Designing a minibinder against Caulobacter UreE

A lone tyrosine sits on a strand of our target, the urease accessory protein UreE from Caulobacter. Its neighbours at the binding site include an exposed leucine, several acidic residues and a helical run of arginines. Every structure and effect described here is a computed prediction, and none comes from measurement.

The target sequence: MSKTSPPKPPQAPSVLFRREIEAAIAGGASAKKMTLRLTLNDGRRLRRDDTVPLEQISYRGGEMHFLGVRVLEGGVAVSVLDQSPRA

The starting design, a 67-residue minibinder: NNDSGYAGIFRVRIWDKDGNLHSDYVAKFRVDTEEEREAYRDHLEYLEILKRKAKELGWKIVIERLA

Folding the sequences together gives this model.
Amino acid sequence: MSKTSPPKPPQAPSVLFRREIEAAIAGGASAKKMTLRLTLNDGRRLRRDDTVPLEQISYRGGEMHFLGVRVLEGGVAVSVLDQSPRA
Amino acid sequence: NNDSGYAGIFRVRIWDKDGNLHSDYVAKFRVDTEEEREAYRDHLEYLEILKRKAKELGWKIVIERLA
């Protein structure tokens, strides 16, 4: 199956992870206990996303937060919302 | 060493409409490789996005070039 046409655009990281973060919080998780692990490309896309209001991107302690969730960029092959506490 | 080839060091602070500190970060850039030069340009574009969003909300933003 040849896919020389443009591939399906990947869902914007803001859309995907807002949904996941909101679902996790609705289920009782705390934003402070989660980490959003983004590829470098997804981190760039998140910062450039004009649909993300400034209220939702903050920098505390030198670290980026999205919806109150700490964002770490790089070190992963696929972006993921890590809900695991360190155990 | 603080002088090890950084082309720019920026401090960005943003306060919300009530005067609370919303954001404070330092970003440092090298421009030795093409990837580094592109990241620097990308950050300058990001600063413009932050300025626009802050202005739309009536929030204060201060961007200082430290080097």
């Amino acid at each position: 199956m040849s896919k020389t046409s443009p591939p399906k655009p990947p869902q914007a990281p803001s859309v995907l992870f807002r949904r996941e973060i909101e679902a996790a919080i609705a289920g009782g998780a705390s934003a402070k206990k989660m980490t959003l692990r983004l590829t470098l490309n997804d981190g760039r896309r998140l910062r450039r996303d004009d649909t993300v209001p400034l209220e939702q991107i903050s920098y505390r302690g030198g670290e980026m937060h999205f919806l109150g969730v700490r964002v770490l960029e790089g070190g992963v092959a696929v972006s993921v919302l890590d809900q695991s506490p360190r155990a | 060493n603080n002088d090890s080839g950084y082309a720019g060091i920026f401090r960005v602070r943003i306060w919300d409409k009530d005067g609370n500190l919303h954001s404070d970060y330092v970003a440092k850039f090298r421009v030795d490789t093409e990837e580094e030069r592109e990241a620097y340009r990308d950050h300058l574009e990001y600063l413009e996005i932050l300025k626009r969003k802050a202005k739309e909300l009536g929030w204060k933003i201060v961007i200082e070039r430290l080097a």

The binder's second strand lies along target Tyr59. Its first helix offers acidic side chains to the target's arginines and basic ones to the loop around target Asp50, while its Ile14, Leu57 and Trp59 gather around target Leu54. Each mutant is made from the incumbent, the best design so far, and judged against it.

We begin with aspartate 42 to arginine and tyrosine 46 to alanine, in the binder's helix, a pair predicted to be severely harmful. Asp42 forms salt bridges with target Arg44 and Arg48, and Tyr46 rests against target Arg47 and Tyr59. The mutant cannot be placed reliably, plausibly because it both reverses a complementary charge and removes a ring.

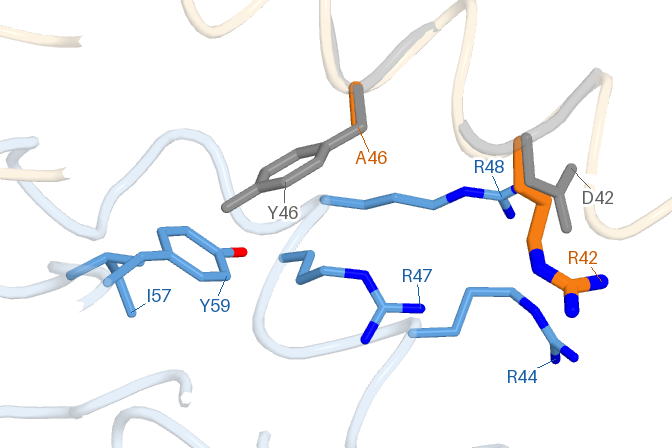
Aspartate 42 to arginine and tyrosine 46 to alanine, overlaid on the earlier pose, with old side chains gray, new ones orange, and target residues including Arg44, Arg48 and Tyr59 blue. Here and below, any dashes link polar atoms that lie close in one sampled model; the discussion ignores those that don't recur across predictions.

On the second strand, aspartate 24 to isoleucine with tyrosine 25 to valine is predicted to be strongly deleterious. Val25 still touches target Tyr59, but position 24 loses its backbone hydrogen bond to that residue, and binder His22 loses contacts too. Residues that generally suit strands need not preserve a particular strand pairing.

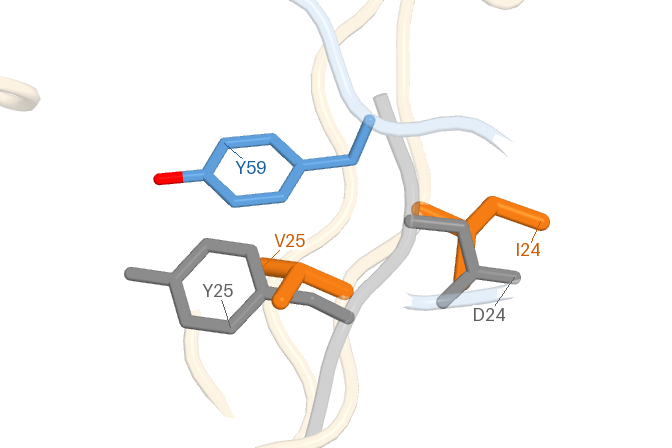
Aspartate 24 to isoleucine and tyrosine 25 to valine, beside target Tyr59.

Histidine 22 to leucine with isoleucine 49 to tryptophan is expected to give a much weaker binder. On the strand, His22 hydrogen-bonds to the backbone of target Leu54 and Ile57, which a leucine side chain cannot do. On the helix, tryptophan may be too bulky where Ile49 meets target Arg48. No dependable pose emerges to separate these explanations.

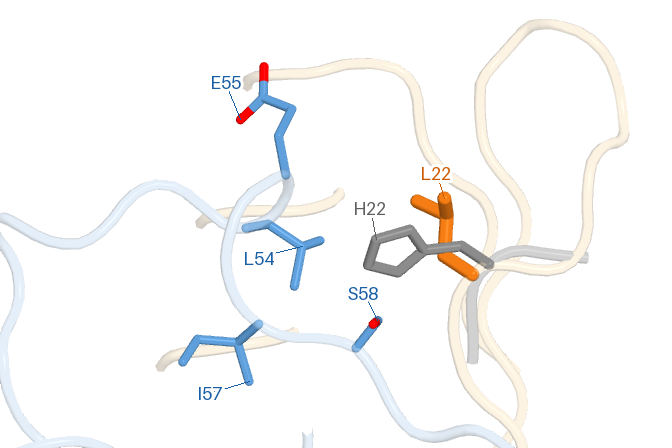
Histidine 22 to leucine, overlaid on the earlier pose near target Leu54, Glu55, Ile57 and Ser58.

Aspartate 24 to glutamate with glutamate 45 to arginine is predicted to be beneficial, and this mutant becomes the incumbent. Glu24 keeps the backbone bond to target Tyr59. Yet helix position 45 trades a salt bridge with target Arg48 for contact between like charges, and binder His22 loses a hydrogen bond. The contacts do not explain the gain.

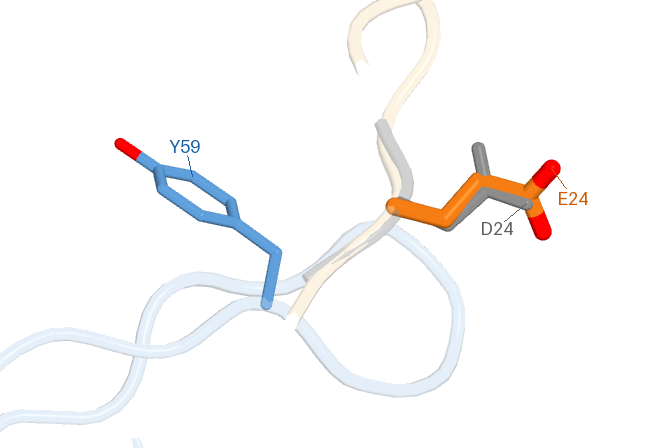
Aspartate 24 to glutamate, beside target Tyr59.

Next, tyrosine 46 to glutamate with lysine 53 to methionine is predicted to be very harmful. The helix gives up its ring against target Arg47 and Tyr59, along with the amine that bonds to the backbone of target Asp49 and Val52. Either loss could explain why the pose becomes uncertain.

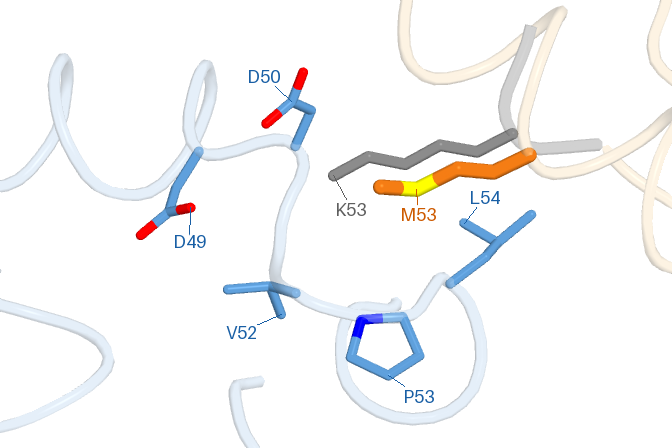
Lysine 53 to methionine, near target Asp49, Asp50, Val52 and Leu54.

A much weaker binder is expected from serine 23 to aspartate with arginine 52 to glycine. Strand residue Ser23 bonds to the backbone of target Tyr59, and Arg52 pairs with target Asp50. The mutant has no reliable placement. Aspartate cannot donate a hydrogen bond as serine does, while glycine removes the charge and may loosen the helix.

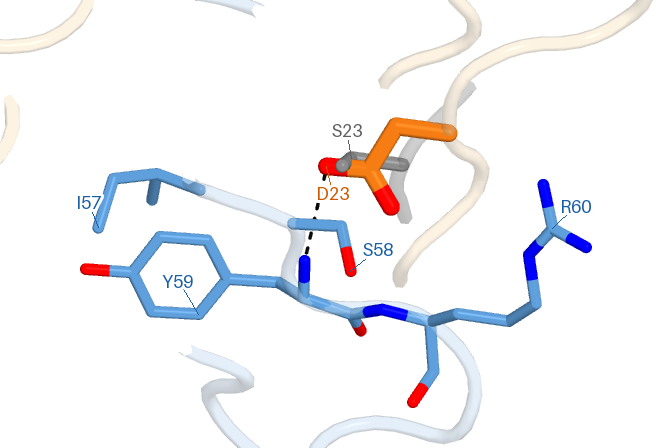
Serine 23 to aspartate, beside target Ile57 through Arg60.

Glutamate 36 to lysine with leucine 57 to alanine, both in the helix, is predicted to be deleterious. Position 36 has no lasting target contact in either form. Leu57 leans on target Leu54 and Glu55, and alanine loses that contact, making it the likelier cause, though this pair cannot prove it.

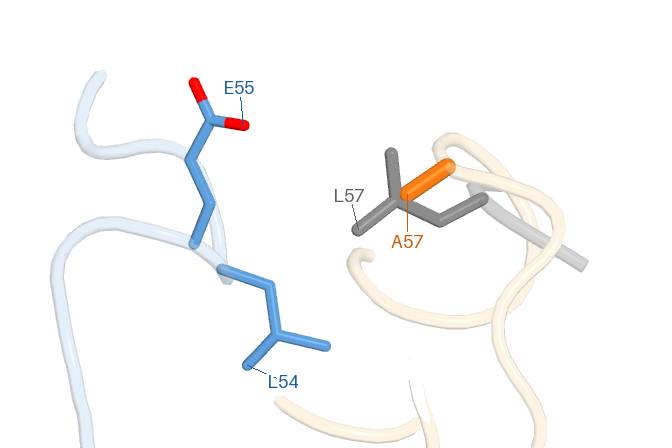
Leucine 57 to alanine, near target Leu54 and Glu55.

Arginine 45 to glycine with isoleucine 49 to glutamate is predicted to be highly deleterious. Both original side chains lie against target Arg48. Glutamate could in principle pair with it, but no convincing complex appears, perhaps because packing is lost and glycine destabilizes the helix.

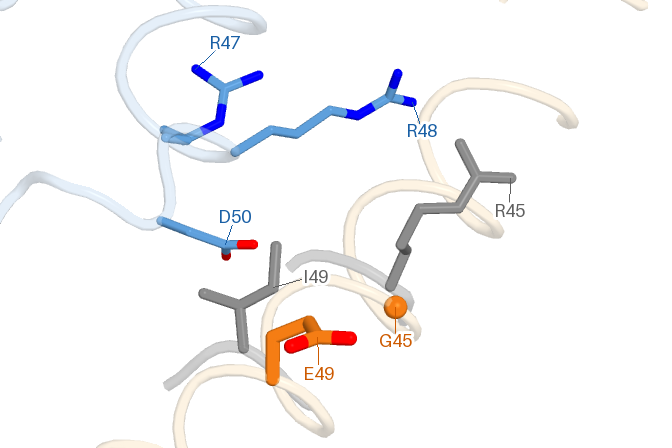
Arginine 45 to glycine and isoleucine 49 to glutamate, overlaid on the earlier pose near target Arg47, Arg48 and Asp50.

Histidine 22 to arginine with alanine 67 to valine is predicted to be helpful, and both substitutions carry forward. Position 22 moves its hydrogen bond from the backbone of target Ile57 to that of Glu55. Position 67, on the third strand, makes no steady target contact, although an effect through the fold remains possible.

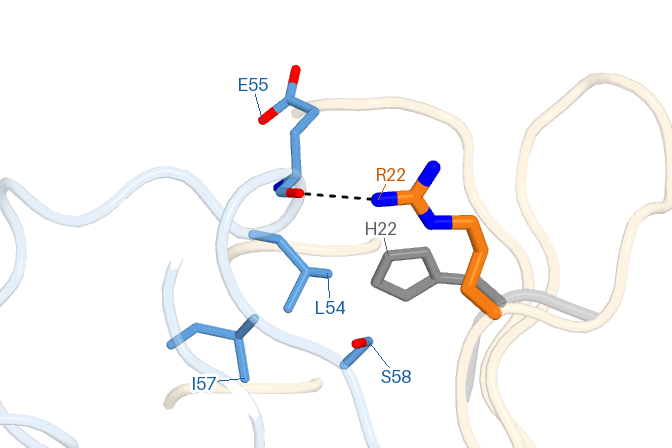
Histidine 22 to arginine, near target Leu54, Glu55, Ile57 and Ser58.

With leucine 50 to phenylalanine and alanine 54 to methionine, we expect a far weaker binder. Both helix positions only graze target Leu54. Enlarging them leaves the pose unresolved, suggesting that a light contact need not mean spare room.

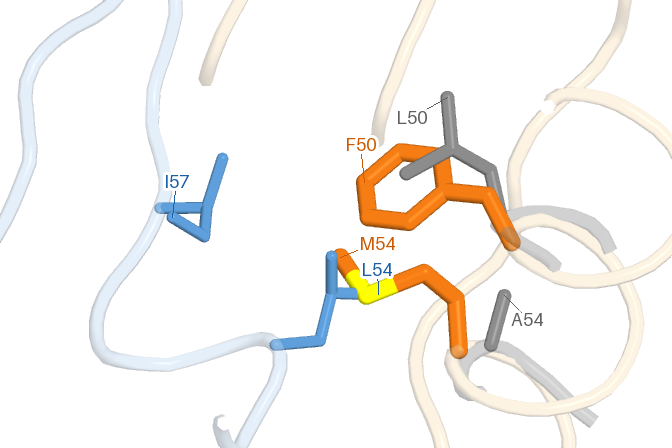
Leucine 50 to phenylalanine and alanine 54 to methionine, overlaid on the earlier pose near target Leu54 and Ile57.

Lysine 53 to valine with leucine 57 to arginine is predicted to be severely deleterious. Valine cannot make lysine's bonds to the backbone of target Asp49 and Val52, and arginine brings charge where leucine covers target Leu54. Both may contribute to the lack of a trustworthy pose.

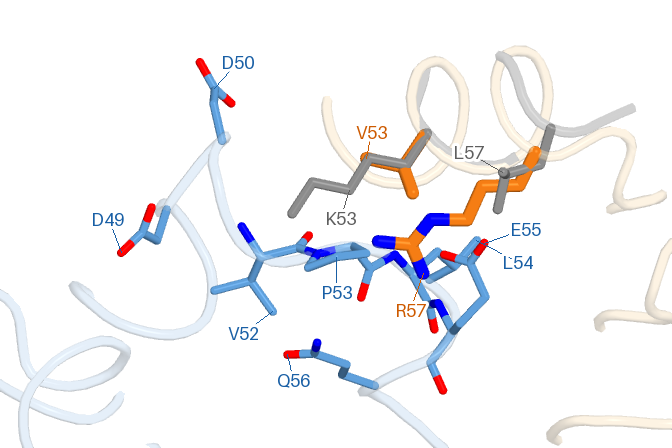
Lysine 53 to valine and leucine 57 to arginine, overlaid on the earlier pose near target Asp49, Val52, Leu54 and Glu55.

Isoleucine 14 to leucine, on the first strand, with tryptophan 59 to tyrosine, in a binder loop, is predicted to be very harmful. Ile14 brushes target Leu54, while Trp59 covers both it and Glu55. These conservative substitutions leave no clear binding mode, so exact shape probably matters here.

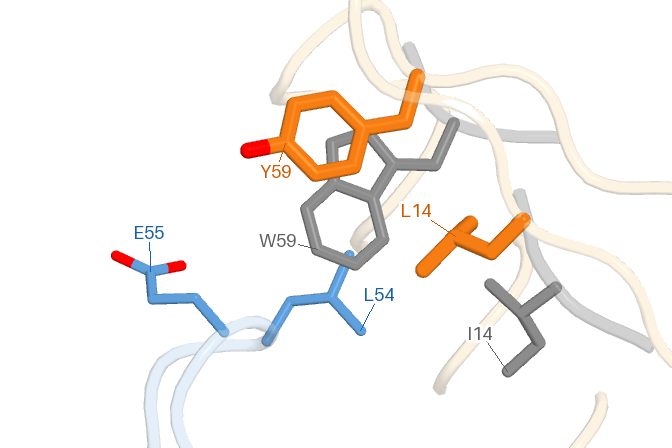
Isoleucine 14 to leucine and tryptophan 59 to tyrosine, near target Leu54 and Glu55.

Tyrosine 46 to phenylalanine with leucine 57 to alanine is expected to make a much weaker binder. Phenylalanine keeps the ring contacts but loses the hydrogen bond to target Tyr59. Alanine again releases target Leu54 and Glu55, and binder Tyr25 leaves target Gly62. The penalty exceeds that of the earlier Ala57 mutant, hinting that the hydroxyl matters, although the backgrounds differ.

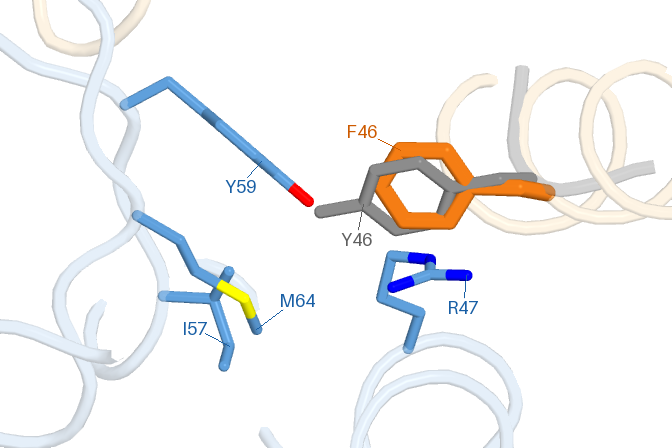
Tyrosine 46 to phenylalanine, among target Arg47, Ile57, Tyr59 and Met64.

Tyrosine 46 to glutamine with lysine 53 to histidine is predicted to be strongly harmful. Both newcomers can form hydrogen bonds, yet the mutant finds no secure pose. Glutamine presumably lacks the broad face for target Arg47 and Tyr59, and histidine may lack the reach to the target's loop backbone.

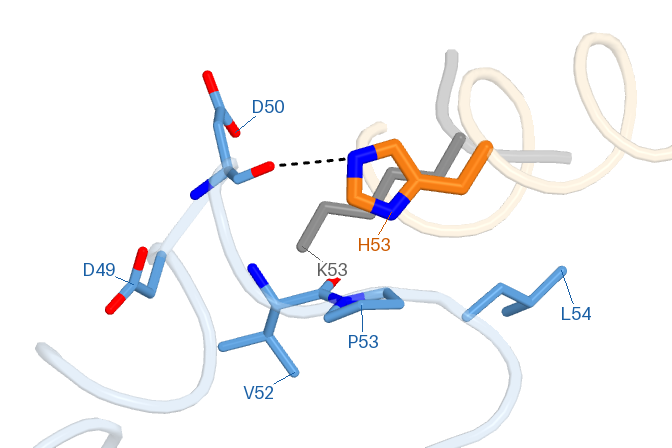
Lysine 53 to histidine, near target Asp49, Asp50, Val52 and Leu54.

Histidine 43 to phenylalanine with arginine 45 back to glutamate is predicted to be beneficial, giving a new incumbent. In the helix, Phe43 meets target Tyr59, where histidine had no steady contact, and Glu45 restores the salt bridge to target Arg48. The pose shifts: binder Arg22 now pairs with the charge of target Glu55 instead of its backbone, Ile14 settles on target Leu54, and Ser23 leaves target Tyr59. We cannot credit either substitution alone.

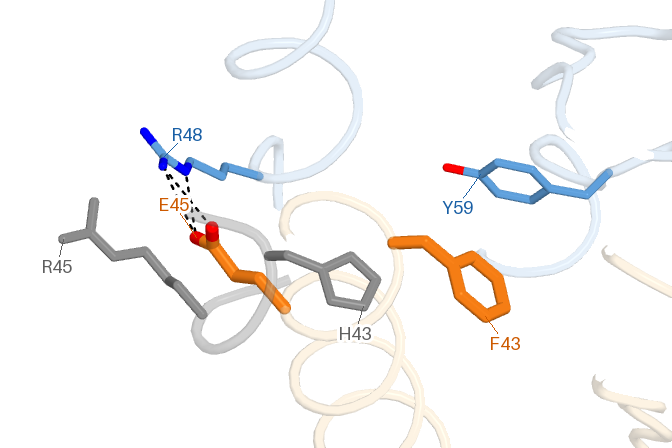
Histidine 43 to phenylalanine and arginine 45 to glutamate, with target Arg48 and Tyr59.

Arginine 22 to lysine with tyrosine 25 to serine is predicted to be highly deleterious. Lysine keeps the charge but loses the salt bridge to target Glu55. Ser25 bonds to the backbone of target Tyr59, while binder Val26 and Lys28 lose their backbone bonds to target Gly61, with Val26 switching to Tyr59. This rearranged pairing may be less favorable.

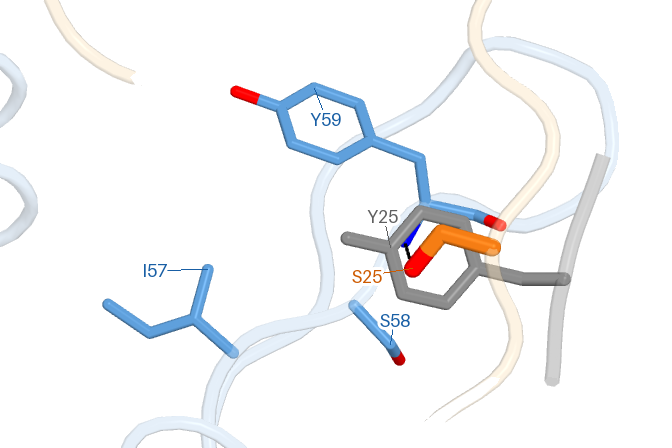
Tyrosine 25 to serine, beside target Ile57, Ser58 and Tyr59.

Reverting arginine 22 to histidine and phenylalanine 43 to histidine is expected to yield a weaker binder. The salt bridge to target Glu55 and the ring contact with target Tyr59 both disappear, and the pose shifts. His22 regains its bond to the backbone of target Ile57, apparently without making up the difference.

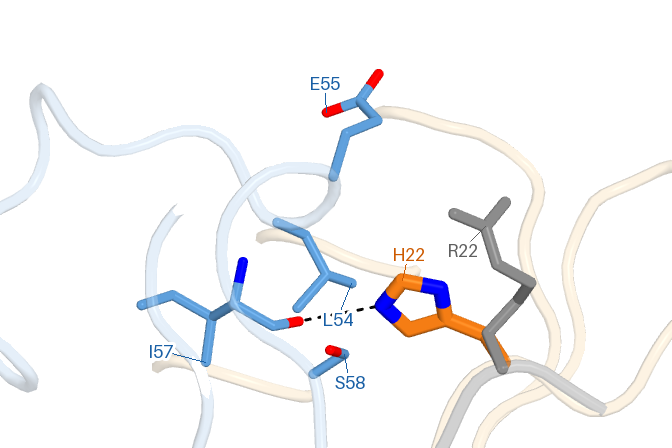
Arginine 22 to histidine near target Glu55, Ile57 and Ser58, with the old binder overlaid on the new pose.

Lysine 28 to arginine with alanine 54 to phenylalanine is predicted to be severely harmful. Strand residue Lys28 bonds to target Gly61 and Gly62 through its backbone, which arginine could also do. Crowding by phenylalanine near target Leu54 is therefore a reasonable suspect, but without a credible pose this remains inference.

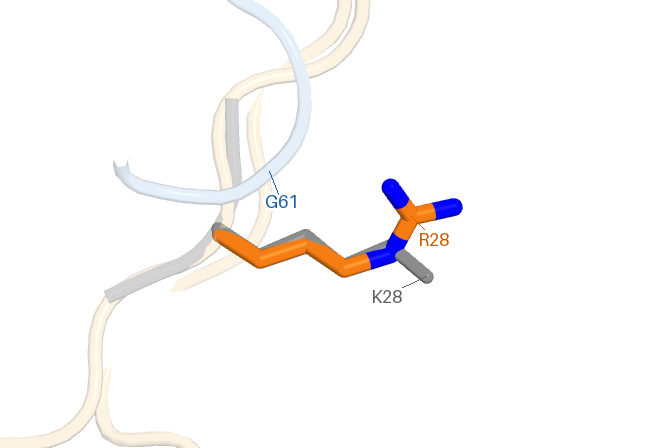
Lysine 28 to arginine, overlaid on the earlier pose beside target Gly61.

The best design overall is the incumbent that introduced Phe43: NNDSGYAGIFRVRIWDKDGNLRSEYVAKFRVDTEEEREAYRDFLEYLEILKRKAKELGWKIVIERLV

It carries Arg22, Glu24, Phe43 and Val67, with position 45 back at its original glutamate. It is expected to be a much stronger binder than the start, and its interface is modelled with confidence.

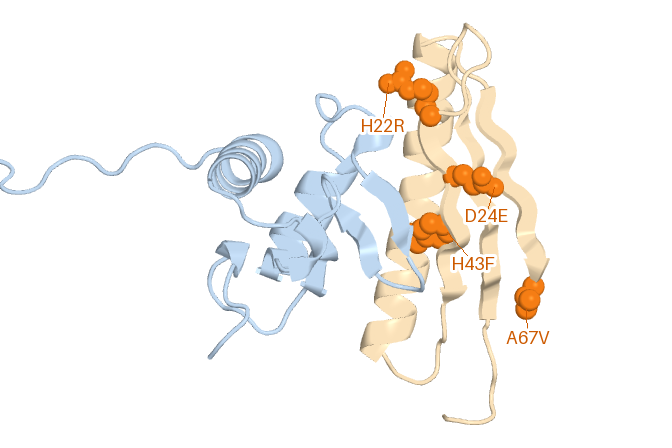
The final complex, with the target pale blue, the binder pale orange, and side chains that differ from the start as orange spheres.

What does this target want? Bearing in mind that the substitutions came in pairs, the predictions favor aromatic rings at binder positions 25, 43 and 46 around target Tyr59, beside a strand whose positions 26 and 28 pair with the backbone of target Gly61 and Gly62. Around target Leu54, they favor a closely fitted hydrophobic group of binder Ile14, Leu50, Leu57 and Trp59, with a small residue at 54.

They also favor binder Lys53 reaching the target's loop backbone, Ile49 against target Arg48, and arginines at 22 and 52 facing target Glu55 and Asp50. Acids at binder 42 and 45 complement the target's arginines, though 45 also accommodates arginine. The predictions argue against glycine in the binder's helix, shrinking its interface rings, or adding bulk beside target Leu54.